Fitting a nanobody to UDP-glucose 4-epimerase

This site on a Bacteroidota UDP-glucose 4-epimerase mixes aromatic rings, charged side chains and glycine-rich loops. A binder must cover the greasy surfaces while supplying partners for the polar groups it takes out of water. All structures and binding outcomes here are computed predictions, not measurements.

Target sequence: MKRVDATDKAKNLIQQLKEKHGDLMFYQAGGCCEGTQPQCFRKGEFYLRYKDVCIGTIEDIEFWVDKDLFEYWKHAHFELDVIDAIGAGGFSLEVPLGKTFKVNYRIFTQDEINLLDEVKLNT

Starting nanobody: QVQLVESGGGSVQPGGSLRLSCVVSGYTDYIQGRGWFRQVPGKGLEWVSGIYRLTSTAYYADSVKGRFTISQDNAKNTVYLQMNSLKPEDTAMYYCAAQLLDGRRGRLYDYWGKGTQVTVSS

Structure prediction before any mutation:
């Protein structure tokens, strides 16, 4: 059972960004509130902390999550989506295109929890 | 307190040049990136240029590509925007912005300066 997936809109935006920038990465920062959006960087341009968690891949792009956020959301499925508007973050690669990545969450069922993929830690 | 202080704004004729500077101070967290935004009164905020600390890779809005150059001096915690071949449509309030990573909490914070005015007119 995958922990992260994407809408067709998000996959299309990822292809545009890959063509322009090459290899990418996603990072979901910790935070409690609305407006904490996932950020998209070129692979290697974001400083990952010790024990940050890769919850899976989208189109071969790693999706990293703050370790403390993962402890609260480890039983939630992350669906990467796109808003056709500039959001609060200014440094994500989609911003120049007038777009903002977002995550839609749902809680896994108990049967899904038993089948979850393992995560990768930054060590 | 984290502070961003812009300088270098002013008035110039079309075709002229200005260099904006922005100094970031009062931080203890890692600076992930810095950049420039601009706003014409009554219009939305427009992204202009950005630079990532780790790679010094620079990015530009299409409207300024080839005319503006962003650079950074990490020893001075300063980001620059060299603006050449200025046009009347470049008239705006220019804001410096920085994205910081709080390594203890894994949080990203955007900080903004108060802006510096750029006016391009005859």
């Amino acid at each position: 059972m995958k922990r992260v997936d994407a809408t067709d809109k998000a996959k299309n935006l990822i292809q545009q960004l890959k063509e322009k920038h090459g290899d990418l990465m996603f990072y979901q920062a910790g935070g409690c509130c609305e407006g904490t959006q996932p950020q998209c960087f070129r692979k290697g341009e974001f400083y990952l902390r010790y024990k940050d968690v890769c919850i899976g891949t989208i189109e071969d792009i790693e999706f990293w999550v703050d370790k403390d956020l993962f402890e609260y959301w480890k039983h939630a499925h992350f669906e990467l989506d796109v808003i056709d508007a500039i959001g609060a973050g200014g440094f994500s690669l989609e911003v120049p295109l007038g777009k903002t990545f977002k995550v839609n969450y749902r809680i896994f069922t108990q049967d899904e929890i038993n089948l979850l993929d393992e995560v990768k830690l930054n060590t | 307190q984290v502070q961003l202080v812009e300088s270098g704004g002013g008035s110039v004729q079309p075709g002229g040049s200005l260099r904006l500077s922005c100094v970031v101070s009062g931080y203890t967290d890692y600076i992930q990136g810095r950049g420039w935004f601009r706003q014409v009164p009554g219009k939305g905020l427009e992204w202009v240029s950005g630079i990532y600390r780790l790679t010094s890779t620079a990015y530009y809005a299409d409207s300024v590509k080839g005319r503006f150059t962003i650079s950074q001096d990490n020893a001075k915690n300063t980001v620059y925007l060299q603006m050449n071949s200025l046009k009347p449509e470049d008239t705006a309030m220019y804001y410096c912005a920085a994205q910081l990573l709080d390594g203890r909490r894994g949080r990203l914070y955007d900080y903004w300066g108060k802006g510096t005015q750029v006016t391009v007119s005859s």

Numbering runs sequentially along each chain, without an antibody scheme. All mutations are in the binder, whose recognition loops are CDR1, CDR2 and CDR3. Each mutant is made from, and compared with, the best design so far, called the working design.

1. Is L101D, in CDR3, affinity-enhancing, affinity-reducing or neutral? Result: Predicted to be affinity-reducing. Binder L101 rests against target F46, and with aspartate the nanobody cannot be placed reliably. Losing that hydrophobic contact may be more than the starting interface can absorb.

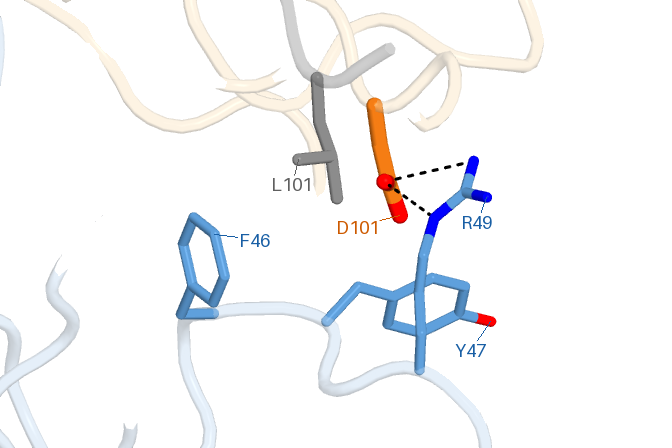
L101D beside target F46, Y47 and R49, with the old side chain gray, the new one orange and target residues blue. Only one of the repeated predictions is pictured each time, with dashes for its possible hydrogen bonds; the text counts only contacts that most of the models share.

2. Does the binder attach better after R34H in CDR1 and L108M in CDR3? Result: No, it is predicted to attach less well. Binder R34 only grazes target F91, while L108 lies against target Y27, A29 and F46. The mutant's placement is uncertain, so contacts cannot show which mutation is responsible.

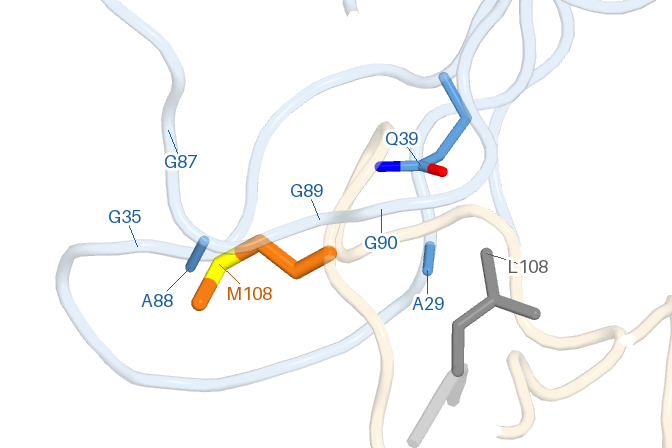
L108M, overlaid on the earlier design's pose, near target A29, Q39 and G90.

3. True or false: T57S in CDR2, with G103P, G106S and D110Y in CDR3, would cost some binding? Result: True, predicted binding falls. The original residues hydrogen-bond to target E45, R49, G30 and G90, respectively. No dependable model of the mutant complex emerges, leaving the fate of those bonds unknown.

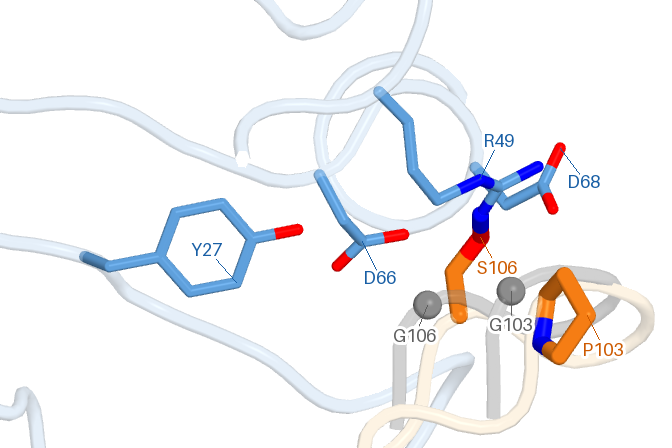
G106S and G103P with target Y27, R49, D66 and D68.

4. Do G33A in CDR1 and T57S improve or worsen binding? Result: They improve predicted binding, and this becomes the working design. Alanine's methyl group settles against target F91, which glycine hardly reached, while serine keeps the hydrogen bond to target E45. Better cover for the ring is a plausible cause, though neither mutation is tested alone.

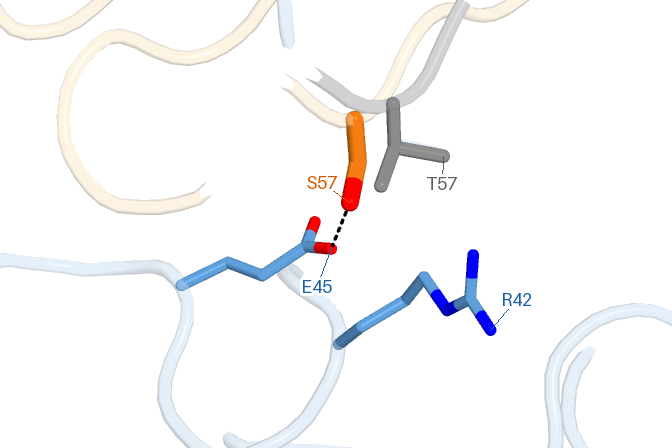
T57S beside target R42 and E45.

5. If built, would Y52M, in CDR2, beat the working design? Result: Most likely, by a large predicted margin, and it is carried forward. Methionine keeps tyrosine's contact with target F41 and adds E45, giving up a hydrogen bond to the F91 backbone. Binder Q32 gains contact with target Y47, although Q32, T55 and Y59 of the binder lose hydrogen bonds. A flexible side chain may fit here better than a rigid ring.

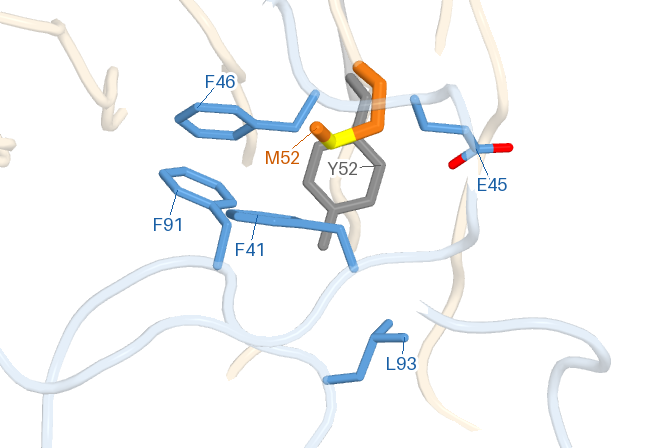
Y52M among target F41, E45, F46 and F91.

6. How should Q99F with Y109K, both in CDR3, be classified? Result: As strongly affinity-reducing in the prediction. Binder F99 still touches target F91 but cannot make glutamine's hydrogen bond to target Q39. Position 109 has no lasting contact either way, so suspicion falls on the bulky ring at 99.

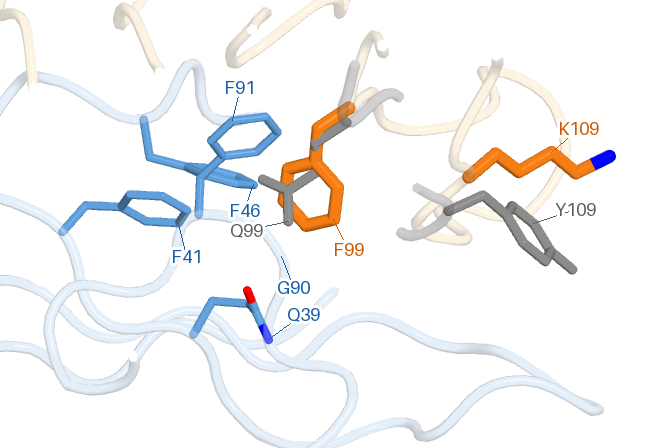
Q99F and Y109K with target Q39, F41 and F91.

7. Does L101D make the current working design attach better? Result: No, predicted binding is about as before, and the mutation is not kept. Binder L101 now lies against target R49, and aspartate forms a salt bridge there. Binder G103 loses its backbone hydrogen bond to that arginine, perhaps cancelling the gain.

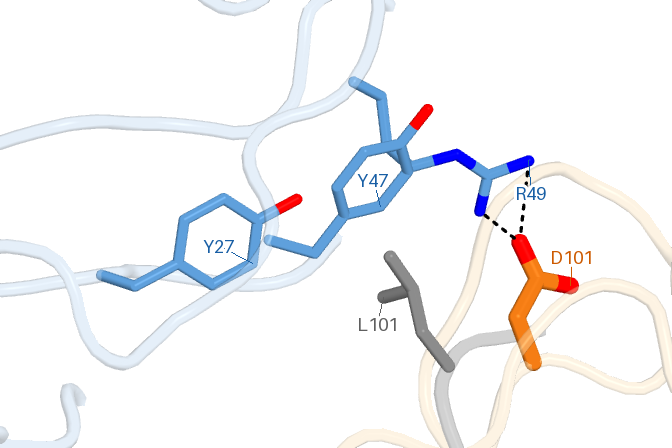
L101D near target Y27, Y47 and R49.

8. True or false: L54F with Y59P, both in CDR2, would cost binding? Result: True, and the predicted loss is large. Binder Y59 spans target H21, R42 and L93 and hydrogen-bonds to E45, whereas proline reaches only H21. Binder S57 also loses its bond to that glutamate, and F54 finds no stable partner. Removing the tyrosine is the likelier cause.

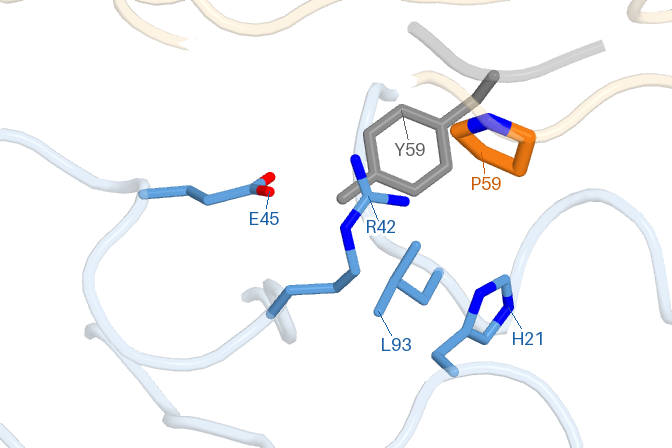
Y59P with target H21, R42, E45 and L93.

9. Do T55H in CDR2 and L108I improve or worsen binding? Result: They greatly worsen it in the model. Histidine loosens threonine's contact with target E45, and isoleucine loses leucine's contact with target Q39. Both positions may be sensitive to shape, but their effects cannot be separated.

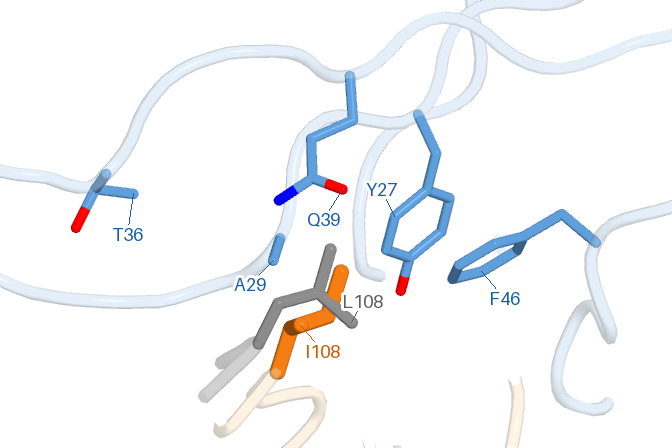
L108I among target Y27, A29, Q39 and F46.

10. Would an L54Y mutant outbind the working design? Result: Probably not; it is predicted to fall short. Leucine skims the target from G44 to Y47, and tyrosine makes firmer contact with Y47. Meanwhile binder L101 gains target F46 and binder L108 loses target Y27, suggesting that the ring shifts the fit elsewhere.

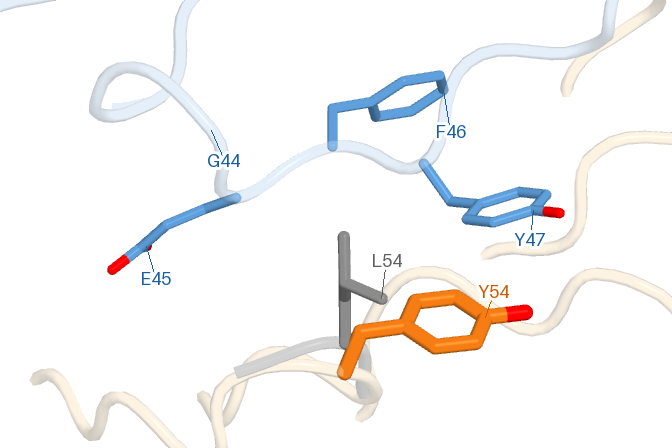
L54Y beside target G44, E45, F46 and Y47.

11. Is L54F, with A97V, Q99F and G106F in CDR3, enhancing, reducing or neutral? Result: Computed affinity is sharply reduced. The larger side chains add contacts, including target Y47, F91, F41 and D68, respectively. However, hydrogen bonds to target Q39 and R49 disappear, and the extra hydrophobic bulk may be a poor substitute.

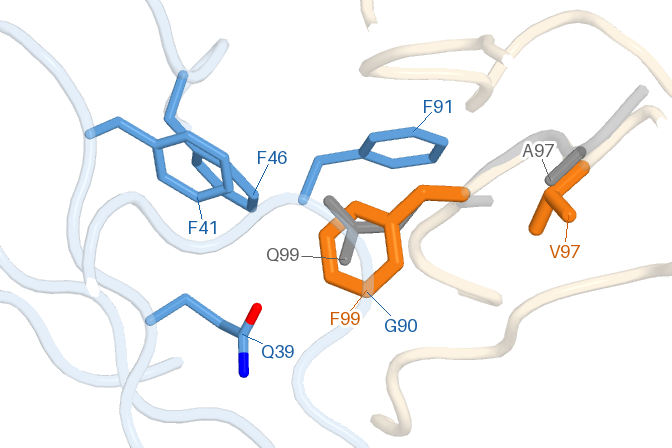
Q99F and A97V with target Q39, F41, G90 and F91.

12. Is attachment better after S57Y and L108M? Result: No, it is predicted to be about the same, and neither is kept. Binder Y57 hydrogen-bonds to target H21 instead of E45 and covers more surface, but binder Y59 also loses its bond to E45. Methionine retains leucine's contacts except target Y27. Gains and losses appear to balance.

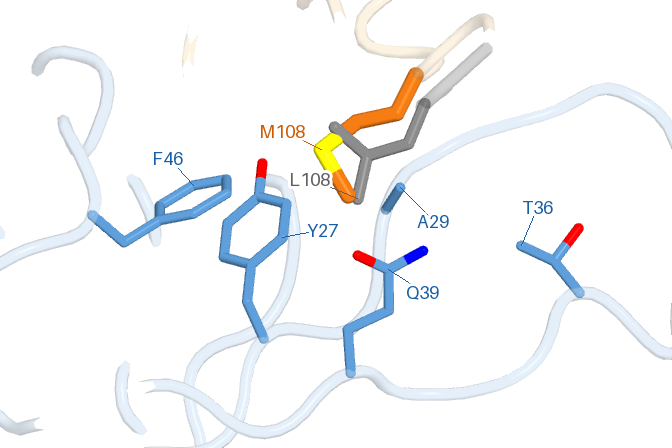
L108M among target Y27, A29, Q39 and F46.

13. True or false: L54K, G103D, Y109K and D110Y together would cost binding? Result: False; predicted binding rises, and all four enter the working design. Binder K54 hydrogen-bonds to the target's G44 backbone and lies along E45 and Y47. Binder D103 adds a salt bridge to target R49 while keeping the backbone bond that L101D gave up. Binder Y110 trades a hydrogen bond for packing against target G90 and F91, and K109 makes no steady contact. No single mutation can take the credit.

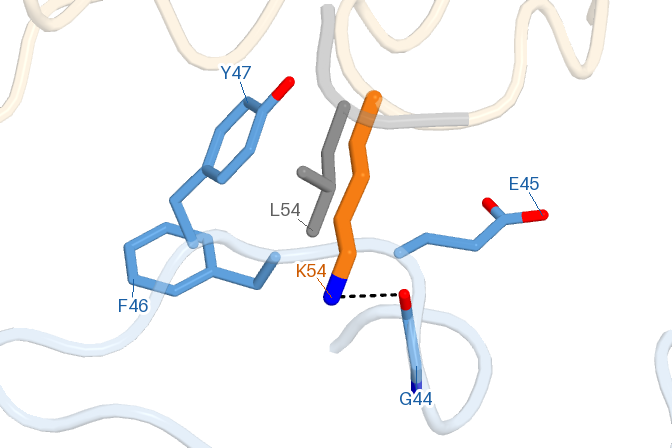
L54K beside target G44, E45, F46 and Y47.

14. Do Y59I and G106L help or harm binding? Result: They are predicted to harm it severely. Isoleucine keeps only target L93 among tyrosine's partners. Binder L106 brings a greasy side chain against the target's charged D68, and binder D103 loses its backbone bond to target R49. Either mutation could contribute.

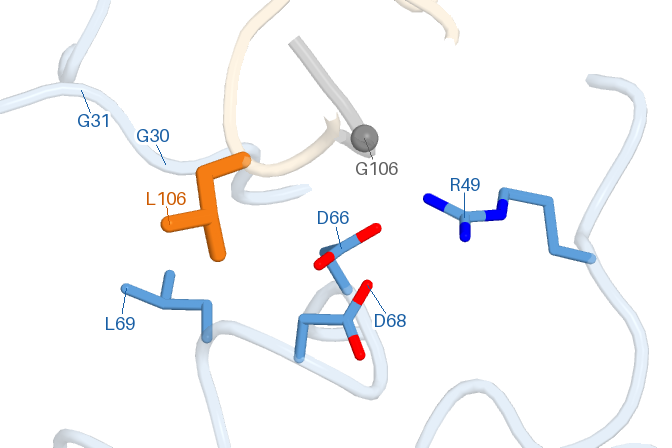
G106L near target G30, R49, D66 and D68.

15. Would a mutant combining S57E with L101T, R105K and L108F in CDR3 beat the working design? Result: Probably not; weaker binding is expected. Binder E57 forms a salt bridge with target R42 but sits near the like-charged E45. Binder T101 largely withdraws from target Y27, F46 and R49, and binder D103 loses its salt bridge. Binder F108 picks up those aromatic rings, apparently without making up the difference, while position 105 stays peripheral.

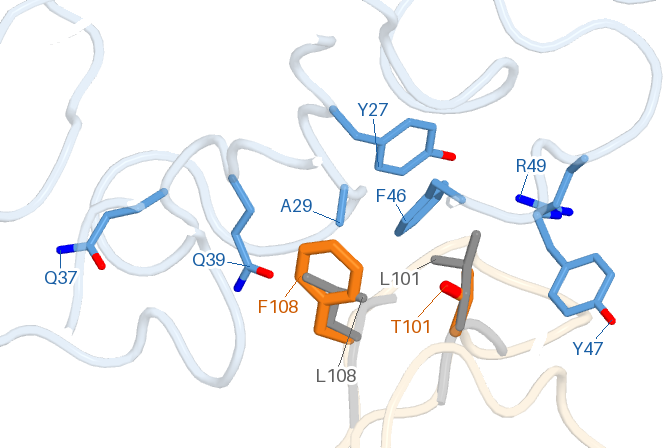
L108F and L101T with target Y27, Q39, F46 and R49.

16. How should the combination of R34M, Q99L, D103P and G106S be classified? Result: As neutral for predicted affinity, so the working design stays. The hydrogen bond to target Q39 and the salt bridge to R49 vanish. In possible compensation, binder L99 nestles against target F41 and F91, and binder S106 hydrogen-bonds to target D68. Position 34 remains marginal.

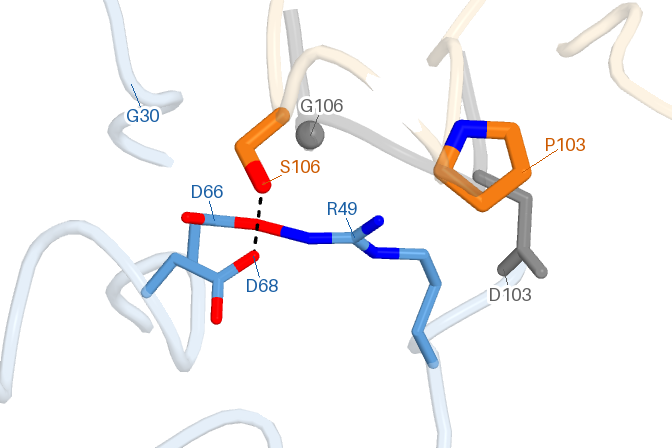
G106S and D103P with target G30, R49, D66 and D68.

17. Does the binder attach better with I31V in CDR1 and D103S? Result: No, less well in the prediction. Serine keeps the backbone bond to target R49 but cannot form the salt bridge. Binder position 31 loses its faint contact with target Y47, and binder R53 and K54 also leave that ring. Either loss may matter.

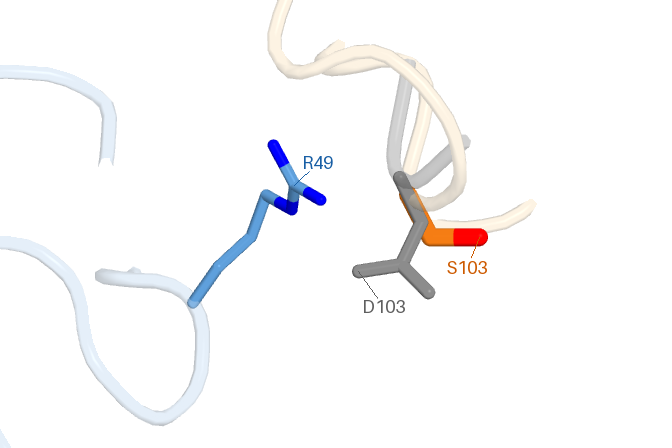
D103S beside target R49.

The best design overall is mutant 13, which carries G33A, Y52M, L54K, T57S, G103D, Y109K and D110Y. Its interface is modelled with confidence, and it is predicted to bind far better than the starting nanobody.

Final sequence: QVQLVESGGGSVQPGGSLRLSCVVSGYTDYIQARGWFRQVPGKGLEWVSGIMRKTSSAYYADSVKGRFTISQDNAKNTVYLQMNSLKPEDTAMYYCAAQLLDDRRGRLKYYWGKGTQVTVSS

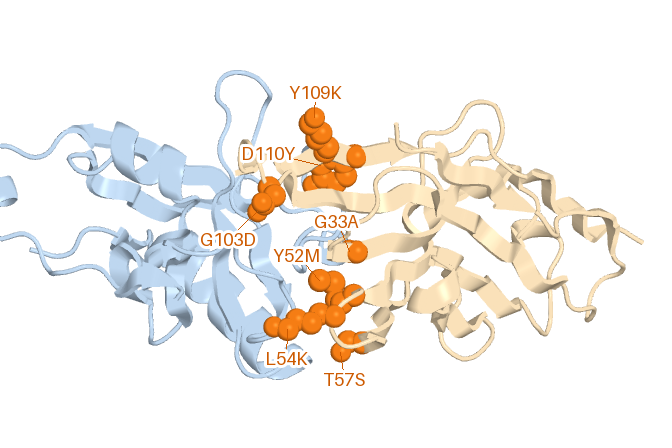
The whole final complex, with the target pale blue, the binder pale orange and side chains that differ from the start as orange spheres.

What does this target want from a binder? The predictions favor modest or flexible side chains against target F41 and F91. Methionine at binder position 52 is the clearest case, being the only gain traced to a single mutation. Binder A33, F37, Q99 and Y110 gather around target F91, and leucines at 101 and 108 together cover target Y27, A29, Q39 and F46.

The predictions also favor matched polar partners: hydroxyl groups at binder positions 55, 57 and 59 for target E45, lysine at 54 for the target's G44 backbone, and aspartate at 103 for target R49. They argue against replacing binder Y59, placing aromatic rings at 54 or 99, or adding large hydrophobic side chains at 106, although most of that evidence comes from combined mutations.